# Substitutions in a minibinder against 2-C-methyl-D-erythritol 4-phosphate cytidylyltransferase

The target was 2-C-methyl-D-erythritol 4-phosphate cytidylyltransferase from Bacillota.

Target sequence: MFEFIIKNKKSFSTAAVIVAAGNSSRMNYQDKQFIDILGKPVLAHTLTAFQKAPSIDGIFVVSREQDILIVSDIIKAFNITKAVSVAPGGETRTESVKSGINAVGDYDYIAIHDGARPCVLPEHIDNVVDAAVRTGAAALGCPACDTLKSVDAHLNIIGTVERKGIWQIQTPQVFKSEIIKKAYEYAQKNDLTATDDCGLVELIGVSITVVEGTASNVKLTRQEDLSLICSILAQNQETS

Starting binder: SRLEEIEELERGARAEVEEELRARGEEDDPAAAAQLLEELMAMIVREGGDGIIFVLVRAMRDEYRRRLQ

This is the structural model for those sequences.
């Protein structure tokens, strides 16, 4: 019964690179990735989401060198059995992601995710992986909901930006391994940077599919984000 | 190509699910179909099955669940 589904081990392997190497502003004298929310560090919530995503085969964490042992302890304490390695990052996000890509080795797809996005849903991770398997490159995002204005150097509104077709891009961002490696090699050769990994992939002329997520996939960047993230994580636990 | 490979996986998985639903007389019962697919998802996890096939089966379950709304 269900022999095709159960016995078909045909797979496209996907590695997750979790970026947690940024110098965070201290919030209440704590590094943001280790702040405790509902009995777990922020990073543990993020790793647990990827652990639970069936489409993720290996997890590679990129951390500051001083955090490698702490991250290893989190991996053990929260049973992150898909975790493969913890690698040191660089001074920039681009350098840290490159370090993670180098650590991955031989996987068909690479999902790149901000360690500070603990609210991502496993189902949404899988949706982006599925899209990337079909198209080569995909990212999670949401339509822009606020009115957008252009503003001059004196803080005067110049005009309204048409919001139709404008999306806020999140992570995970998932790429066929050869695409993202080529994008990072091109960027390094030409001394280019981008604000996200999609930006580097665009520079080599590859189209990226957007997969709709939710605004609940908040990135922890400021102290006021903590209460919102706590509420979202509490709600996710009730519905899972 | 990889696109052709995932489309073949999708067709094979869908055909197998639809065959089982027919054998049960449940092809027109979205609640029964969604329940079968939920059980199949648990079986894939339990047997260490392919994660991409899991995602395809979940998508089918969600198709049936939408018919209940």
């Amino acid at each position: 019964m269900f022999e095709f589904i159960i016995k078909n081990k045909k797979s496209f392997s996907t590695a997750a690179v979790i970026v947690a190497a940024g110098n965070s502003s201290r919030m209440n004298y704590q590094d943001k990735q280790f702040i405790d929310i509902l009995g777990k560090p922020v990073l543990a919530h993020t790793l647990t989401a990827f652990q639970k995503a069936p489409s993720i085969d290996g997890i590679f964490v990129v951390s500051r060198e001083q955090d490698i042992l702490i991250v290893s302890d989190i991996i053990k304490a929260f049973n992150i059995t898909k975790a493969v390695s913890v690698a040191p990052g660089g001074e920039t996000r681009t350098e840290s992601v490159k370090s993670g890509i180098n650590a991955v080795g031989d996987y068909d797809y690479i999902a790149i995710h901000d360690g500070a996005r603990p609210c991502v849903l496993p189902e949404h991770i899988d949706n982006v992986v599925d899209a990337a398997v079909r198209t080569g490159a995909a990212a999670l995002g949401c339509p822009a909901c606020d009115t957008l204005k252009s503003v001059d150097a004196h803080l005067n509104i110049i005009g309204t930006v048409e919001r139709k077709g404008i999306w806020q891009i999140q992570t995970p961002q998932v790429f066929k391994s050869e695409i993202i490696k080529k994008a990072y090699e091109y960027a390094q050769k030409n001394d280019l940077t981008a604000t996200d990994d999609c930006g580097l992939v665009e520079l080599i002329g590859v189209s990226i599919t957007v997969v709709e997520g939710t605004a609940s996939n908040v990135k922890l960047t400021r102290q006021e984000d903590l209460s919102l993230i706590c509420s979202i994580l509490a709600q996710n636990q009730e519905t899972s | 190509s990889r696109l052709e490979e995932i489309e073949e996986l999708e067709r094979g998985a869908r055909a197998e699910v639809e065959e089982e639903l027919r054998a049960r007389g449940e092809e027109d019962d979205p609640a029964a179909a969604a329940q079968l697919l939920e059980e199949l998802m648990a079986m894939i996890v339990r047997e260490g099955g392919d994660g991409i096939i899991f995602v395809l089966v979940r998508a089918m379950r969600d198709e049936y669940r939408r018919r209940l709304q």

All structures, and every verdict on whether binding rose, fell or held steady, were computed rather than measured.

## 1. Positions 5, 16 and 44

With arginine in place of both Glu5 and Glu16, and threonine in place of Ile44, the binder was predicted to bind far worse than the starting design. The variant could not be placed reliably. Glu16 had hydrogen-bonded to the backbone of target Glu3, Phe4 and Ile5, a role arginine probably could not fill, though any of the substitutions may have contributed.

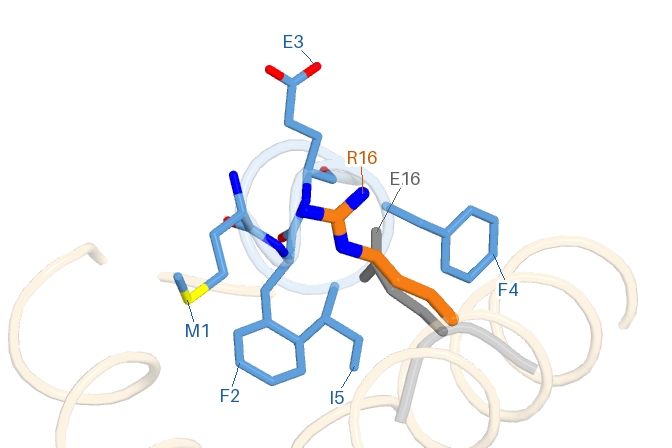
Arginine (orange) in place of Glu16 (gray), laid onto the earlier pose beside target Met1 through Ile5 (blue). Dashes in these pictures mark polar contacts in a single prediction; the description keeps to bonds found in a majority of the models.

## 2. Position 9

Alanine in place of binder Leu9 reduced predicted binding and left the pose uncertain. Leu9 had only grazed target Phe4, Asn8 and Phe12, so its contacts hardly explained the loss.

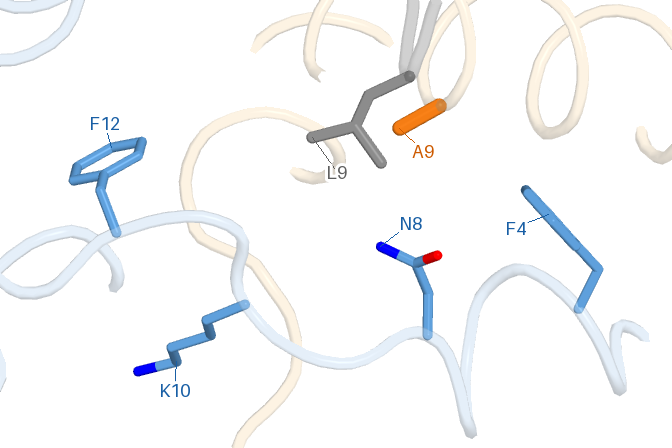
Alanine in place of Leu9, with target Phe4, Asn8 and Phe12.

## 3. Positions 22 and 49

Computed binding went up with glutamate in place of binder Arg22 and phenylalanine in place of Gly49, and both were kept. Neither original residue had a steady target contact, nor did Glu22. Phe49, in a binder loop, nestled against target Ile5, Ile6 and Lys9. That added nonpolar packing was the likelier cause, although it was not tested alone.

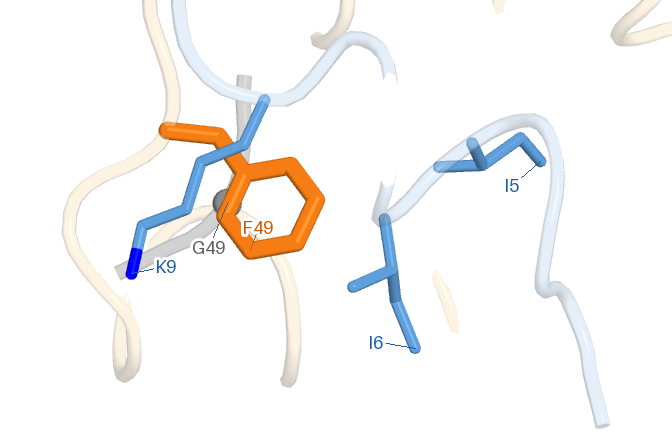
Phenylalanine in place of Gly49, with target Ile5, Ile6 and Lys9.

## 4. Position 50

Asparagine in place of binder Asp50 was predicted to boost binding and was carried forward. The aspartate had formed a salt bridge with target Lys10 but sat near target Asp57. Neutral asparagine rested against both and hydrogen-bonded to the Lys10 backbone. Relieving the repulsion apparently outweighed losing the salt bridge.

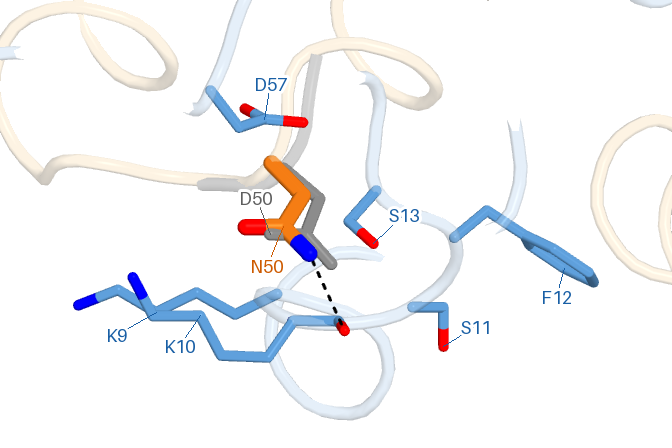
Asparagine in place of Asp50, with target Lys9 through Ser13 and Asp57.

## 5. Positions 48 and 49

A variant with glutamine in place of Gly48 and leucine in place of Phe49 was predicted to bind worse than the best design so far. Gln48 lost glycine's backbone hydrogen bond to target Lys10, and Leu49 did not reach target Ile5. Binder Glu47 and Asn50 also lost hydrogen bonds, suggesting a loosened loop.

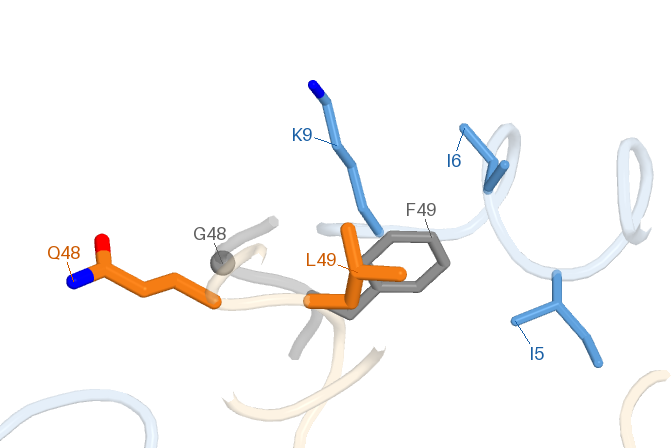
Glutamine in place of Gly48 and leucine in place of Phe49, with target Ile5, Ile6 and Lys9.

## 6. Position 49

Leucine alone in place of binder Phe49 sent computed binding sharply down. It kept target Ile6 but lost Ile5 and Lys9, and the loop's backbone hydrogen bonds to target Lys9 and Lys10 were disrupted. The ring seemed to brace this version of the loop. The milder loss in variant 5 implied that Gln48 partly compensated.

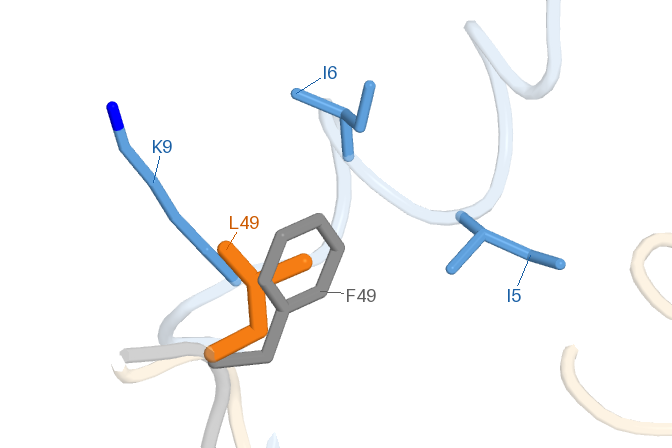
Leucine in place of Phe49, with target Ile5, Ile6 and Lys9.

## 7. Positions 2 and 16

With lysine in place of binder Arg2 and glutamine in place of Glu16, predicted binding was essentially unchanged, and neither was kept. Lysine preserved the salt bridge to target Asp108, and glutamine the hydrogen bonds to the backbone of target Glu3 through Ile5. Position 16 probably needed an acceptor more than a charge.

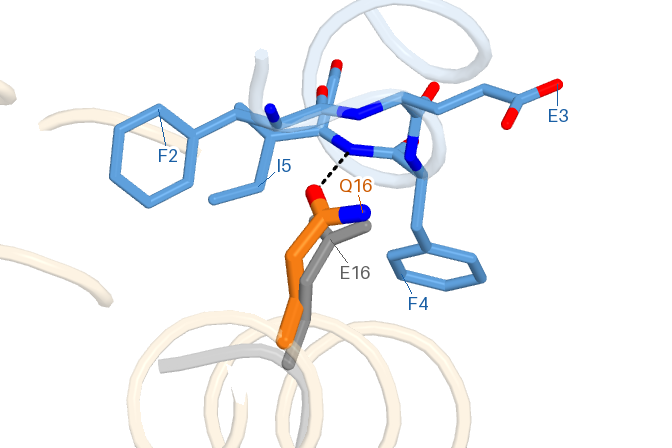
Glutamine in place of Glu16, with target Phe2 through Ile5.

## 8. Positions 40 and 53

Tryptophan in place of binder Leu40, with threonine in place of Ile53, was predicted to diminish binding greatly. Both new residues touched target Ile5, but binder Glu16 lost its hydrogen bond there, and binder Glu20 and Leu36 parted from target Phe2. The bulky indole may have displaced the target's N-terminus, though threonine's share was unknown.

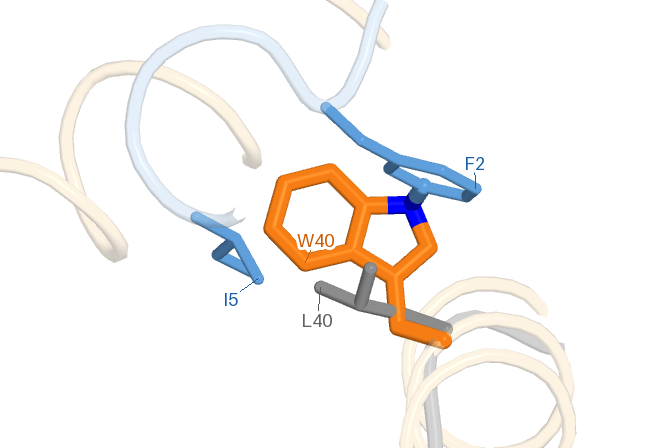
Tryptophan in place of Leu40, with target Phe2 and Ile5.

## 9. Position 54

Predicted binding was reduced by tyrosine in place of Phe54, in the binder's third helix. Either ring lay against target Pro54, so the contacts offered no clear explanation.

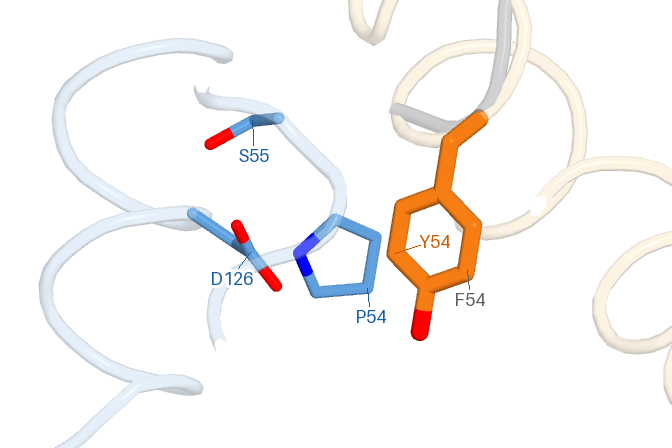
Tyrosine in place of Phe54, with target Pro54, Ser55 and Asp126.

## 10. Positions 2, 48 and 52

Computed binding dropped steeply with isoleucine in place of binder Arg2, alanine in place of Gly48 and methionine in place of Ile52. No trustworthy pose emerged. The original residues had supplied, respectively, a salt bridge to target Asp108, a backbone hydrogen bond to target Lys10, and packing against target Phe12, Tyr109 and Val133. Disturbing any of these could have mattered.

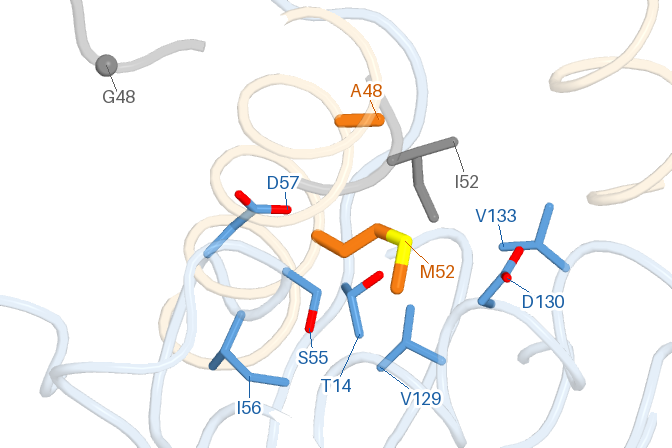
Methionine in place of Ile52 and alanine in place of Gly48, laid onto the earlier pose with target Ser55, Asp57 and Val133.

## 11. Positions 8, 50 and 52

Given tyrosine in place of Glu8, glycine in place of Asn50 and alanine in place of Ile52, the binder was predicted to bind worse. Tyr8 met target Phe4 more fully, and Ala52 gained a backbone hydrogen bond with target Phe12. However, Gly50 gave up packing against target Lys10, Ser13 and Asp57, and Ala52 lost target Tyr109. Trimming those side chains plausibly cost more than was gained.

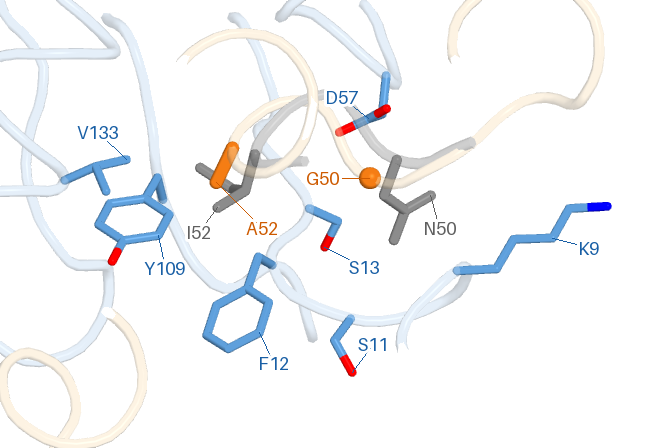
Glycine in place of Asn50 and alanine in place of Ile52, with target Phe12, Ser13, Asp57 and Tyr109.

## 12. Positions 6, 47 and 52

Leucine in place of binder Ile6, alanine in place of Glu47 and proline in place of Ile52 greatly reduced predicted binding. The pose shifted, positions 6 and 52 both left target Phe12, Tyr109 and Val133, and position 47 lost its backbone hydrogen bond to target Lys9. Leaving that hydrophobic patch probably hurt, but no single substitution could be blamed.

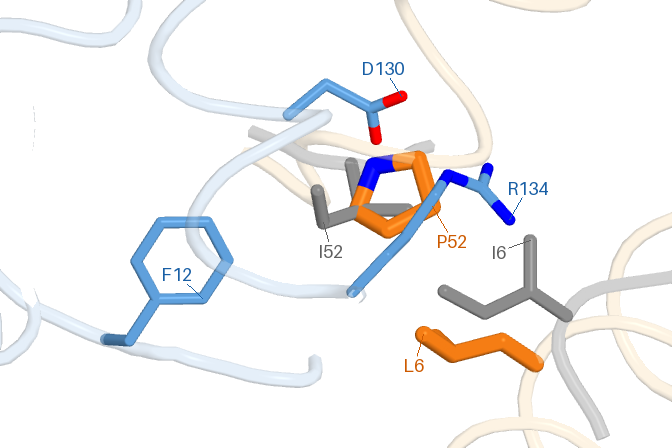
Proline in place of Ile52 and leucine in place of Ile6, with the old binder laid onto the new pose beside target Phe12, Asp130 and Arg134.

## 13. Positions 6 and 56

The variant with valine in place of Ile6 and lysine in place of Leu56 was predicted to bind far worse, and its placement was unresolved. Valine may have been too short for isoleucine's patch of target Phe12, Tyr109 and Val133. Lysine may also have repelled target Arg134, which Leu56 had brushed.

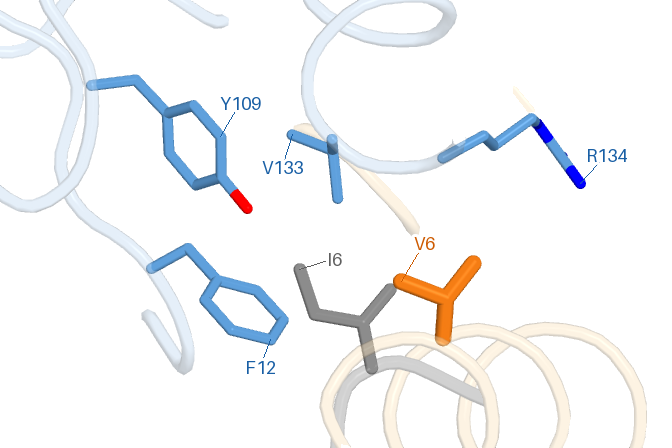
Valine in place of Ile6, with target Phe12, Tyr109, Val133 and Arg134.

## 14. Position 51

Proline in place of Gly51, at the start of the binder's third helix, was predicted to diminish binding severely. Glycine's backbone had hydrogen-bonded to target Asp57. Proline, which lacks an amide hydrogen, instead leaned on target Lys10 and Phe12. The binder shifted and its Arg2 lost the salt bridge to target Asp108, losses that apparently went uncompensated here.

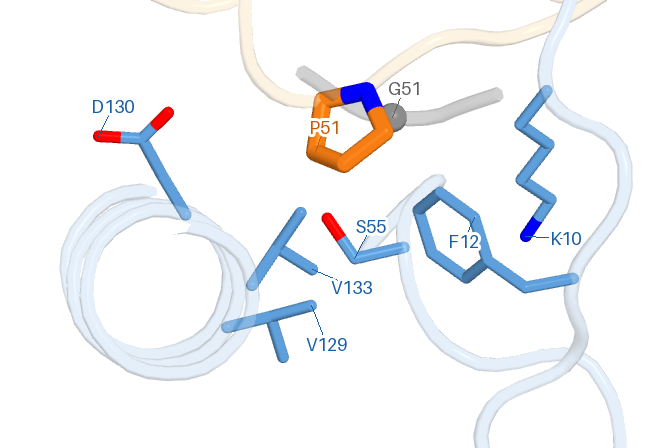
Proline in place of Gly51, with the old binder laid onto the new pose beside target Lys10, Phe12 and Ser55.

## 15. Positions 48, 49 and 51

Together, glutamine in place of binder Gly48, leucine in place of Phe49 and proline in place of Gly51 improved predicted binding, and all were kept. Gln48 paired backbone to backbone with target Lys10, while Leu49 retained phenylalanine's contacts with target Ile5, Ile6 and Lys9. Pro51 exchanged glycine's hydrogen bond for packing against target Lys10, Phe12 and Ser55. The salt bridge to target Asp108 was lost again.

The same substitutions had been harmful when split between variants 5 and 14. Proline's rigidity may have favored a loop shape that suited Gln48 and Leu49 but not their predecessors.

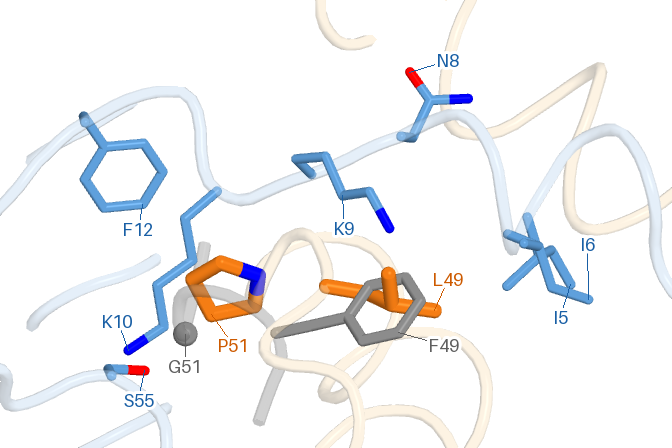
Leucine in place of Phe49 and proline in place of Gly51, with target Ile5, Ile6, Lys9, Lys10, Phe12 and Ser55.

## 16. Position 10

Computed binding went down with leucine in place of Glu10, in the binder's first helix. Glutamate had formed a salt bridge with target Arg134, which leucine only skimmed, so the lost charge pairing was the likely cause.

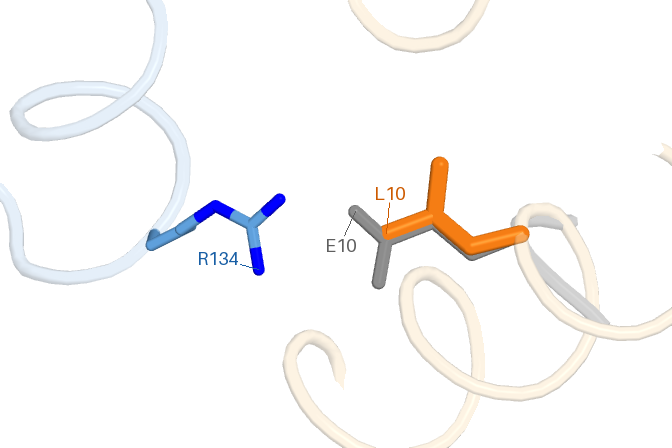
Leucine in place of Glu10, with target Arg134.

## What the predictions favored

Variant 15 was the best overall and was predicted to bind far better than the start, with a confidently modelled interface. It carried Glu22, Gln48, Leu49, Asn50 and Pro51.

Final binder: SRLEEIEELERGARAEVEEELEARGEEDDPAAAAQLLEELMAMIVREQLNPIIFVLVRAMRDEYRRRLQ

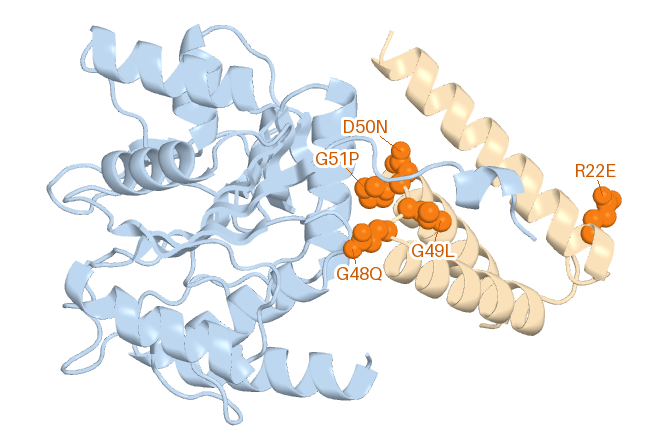
The final complex, with the target pale blue, the binder pale orange and the side chains that differ from the start as orange spheres.

The predictions favored a binder loop that hydrogen-bonded to the backbone around target Asn8 to Lys10, with a hydrophobic residue at 49 against target Ile5 and Ile6, and neutral asparagine rather than aspartate at 50. Gln48, Leu49 and Pro51 were favored only as a set.

Along the binder's helices, they favored leucine at 9, an acid at 10 facing target Arg134, a hydrogen-bond acceptor at 16, and phenylalanine over tyrosine at 54. Isoleucines at 6 and 52, around target Phe12 and Val133, looked worth keeping, while arginine at 16, tryptophan at 40 and lysine at 56 looked best avoided, though these last preferences rested on combined substitutions.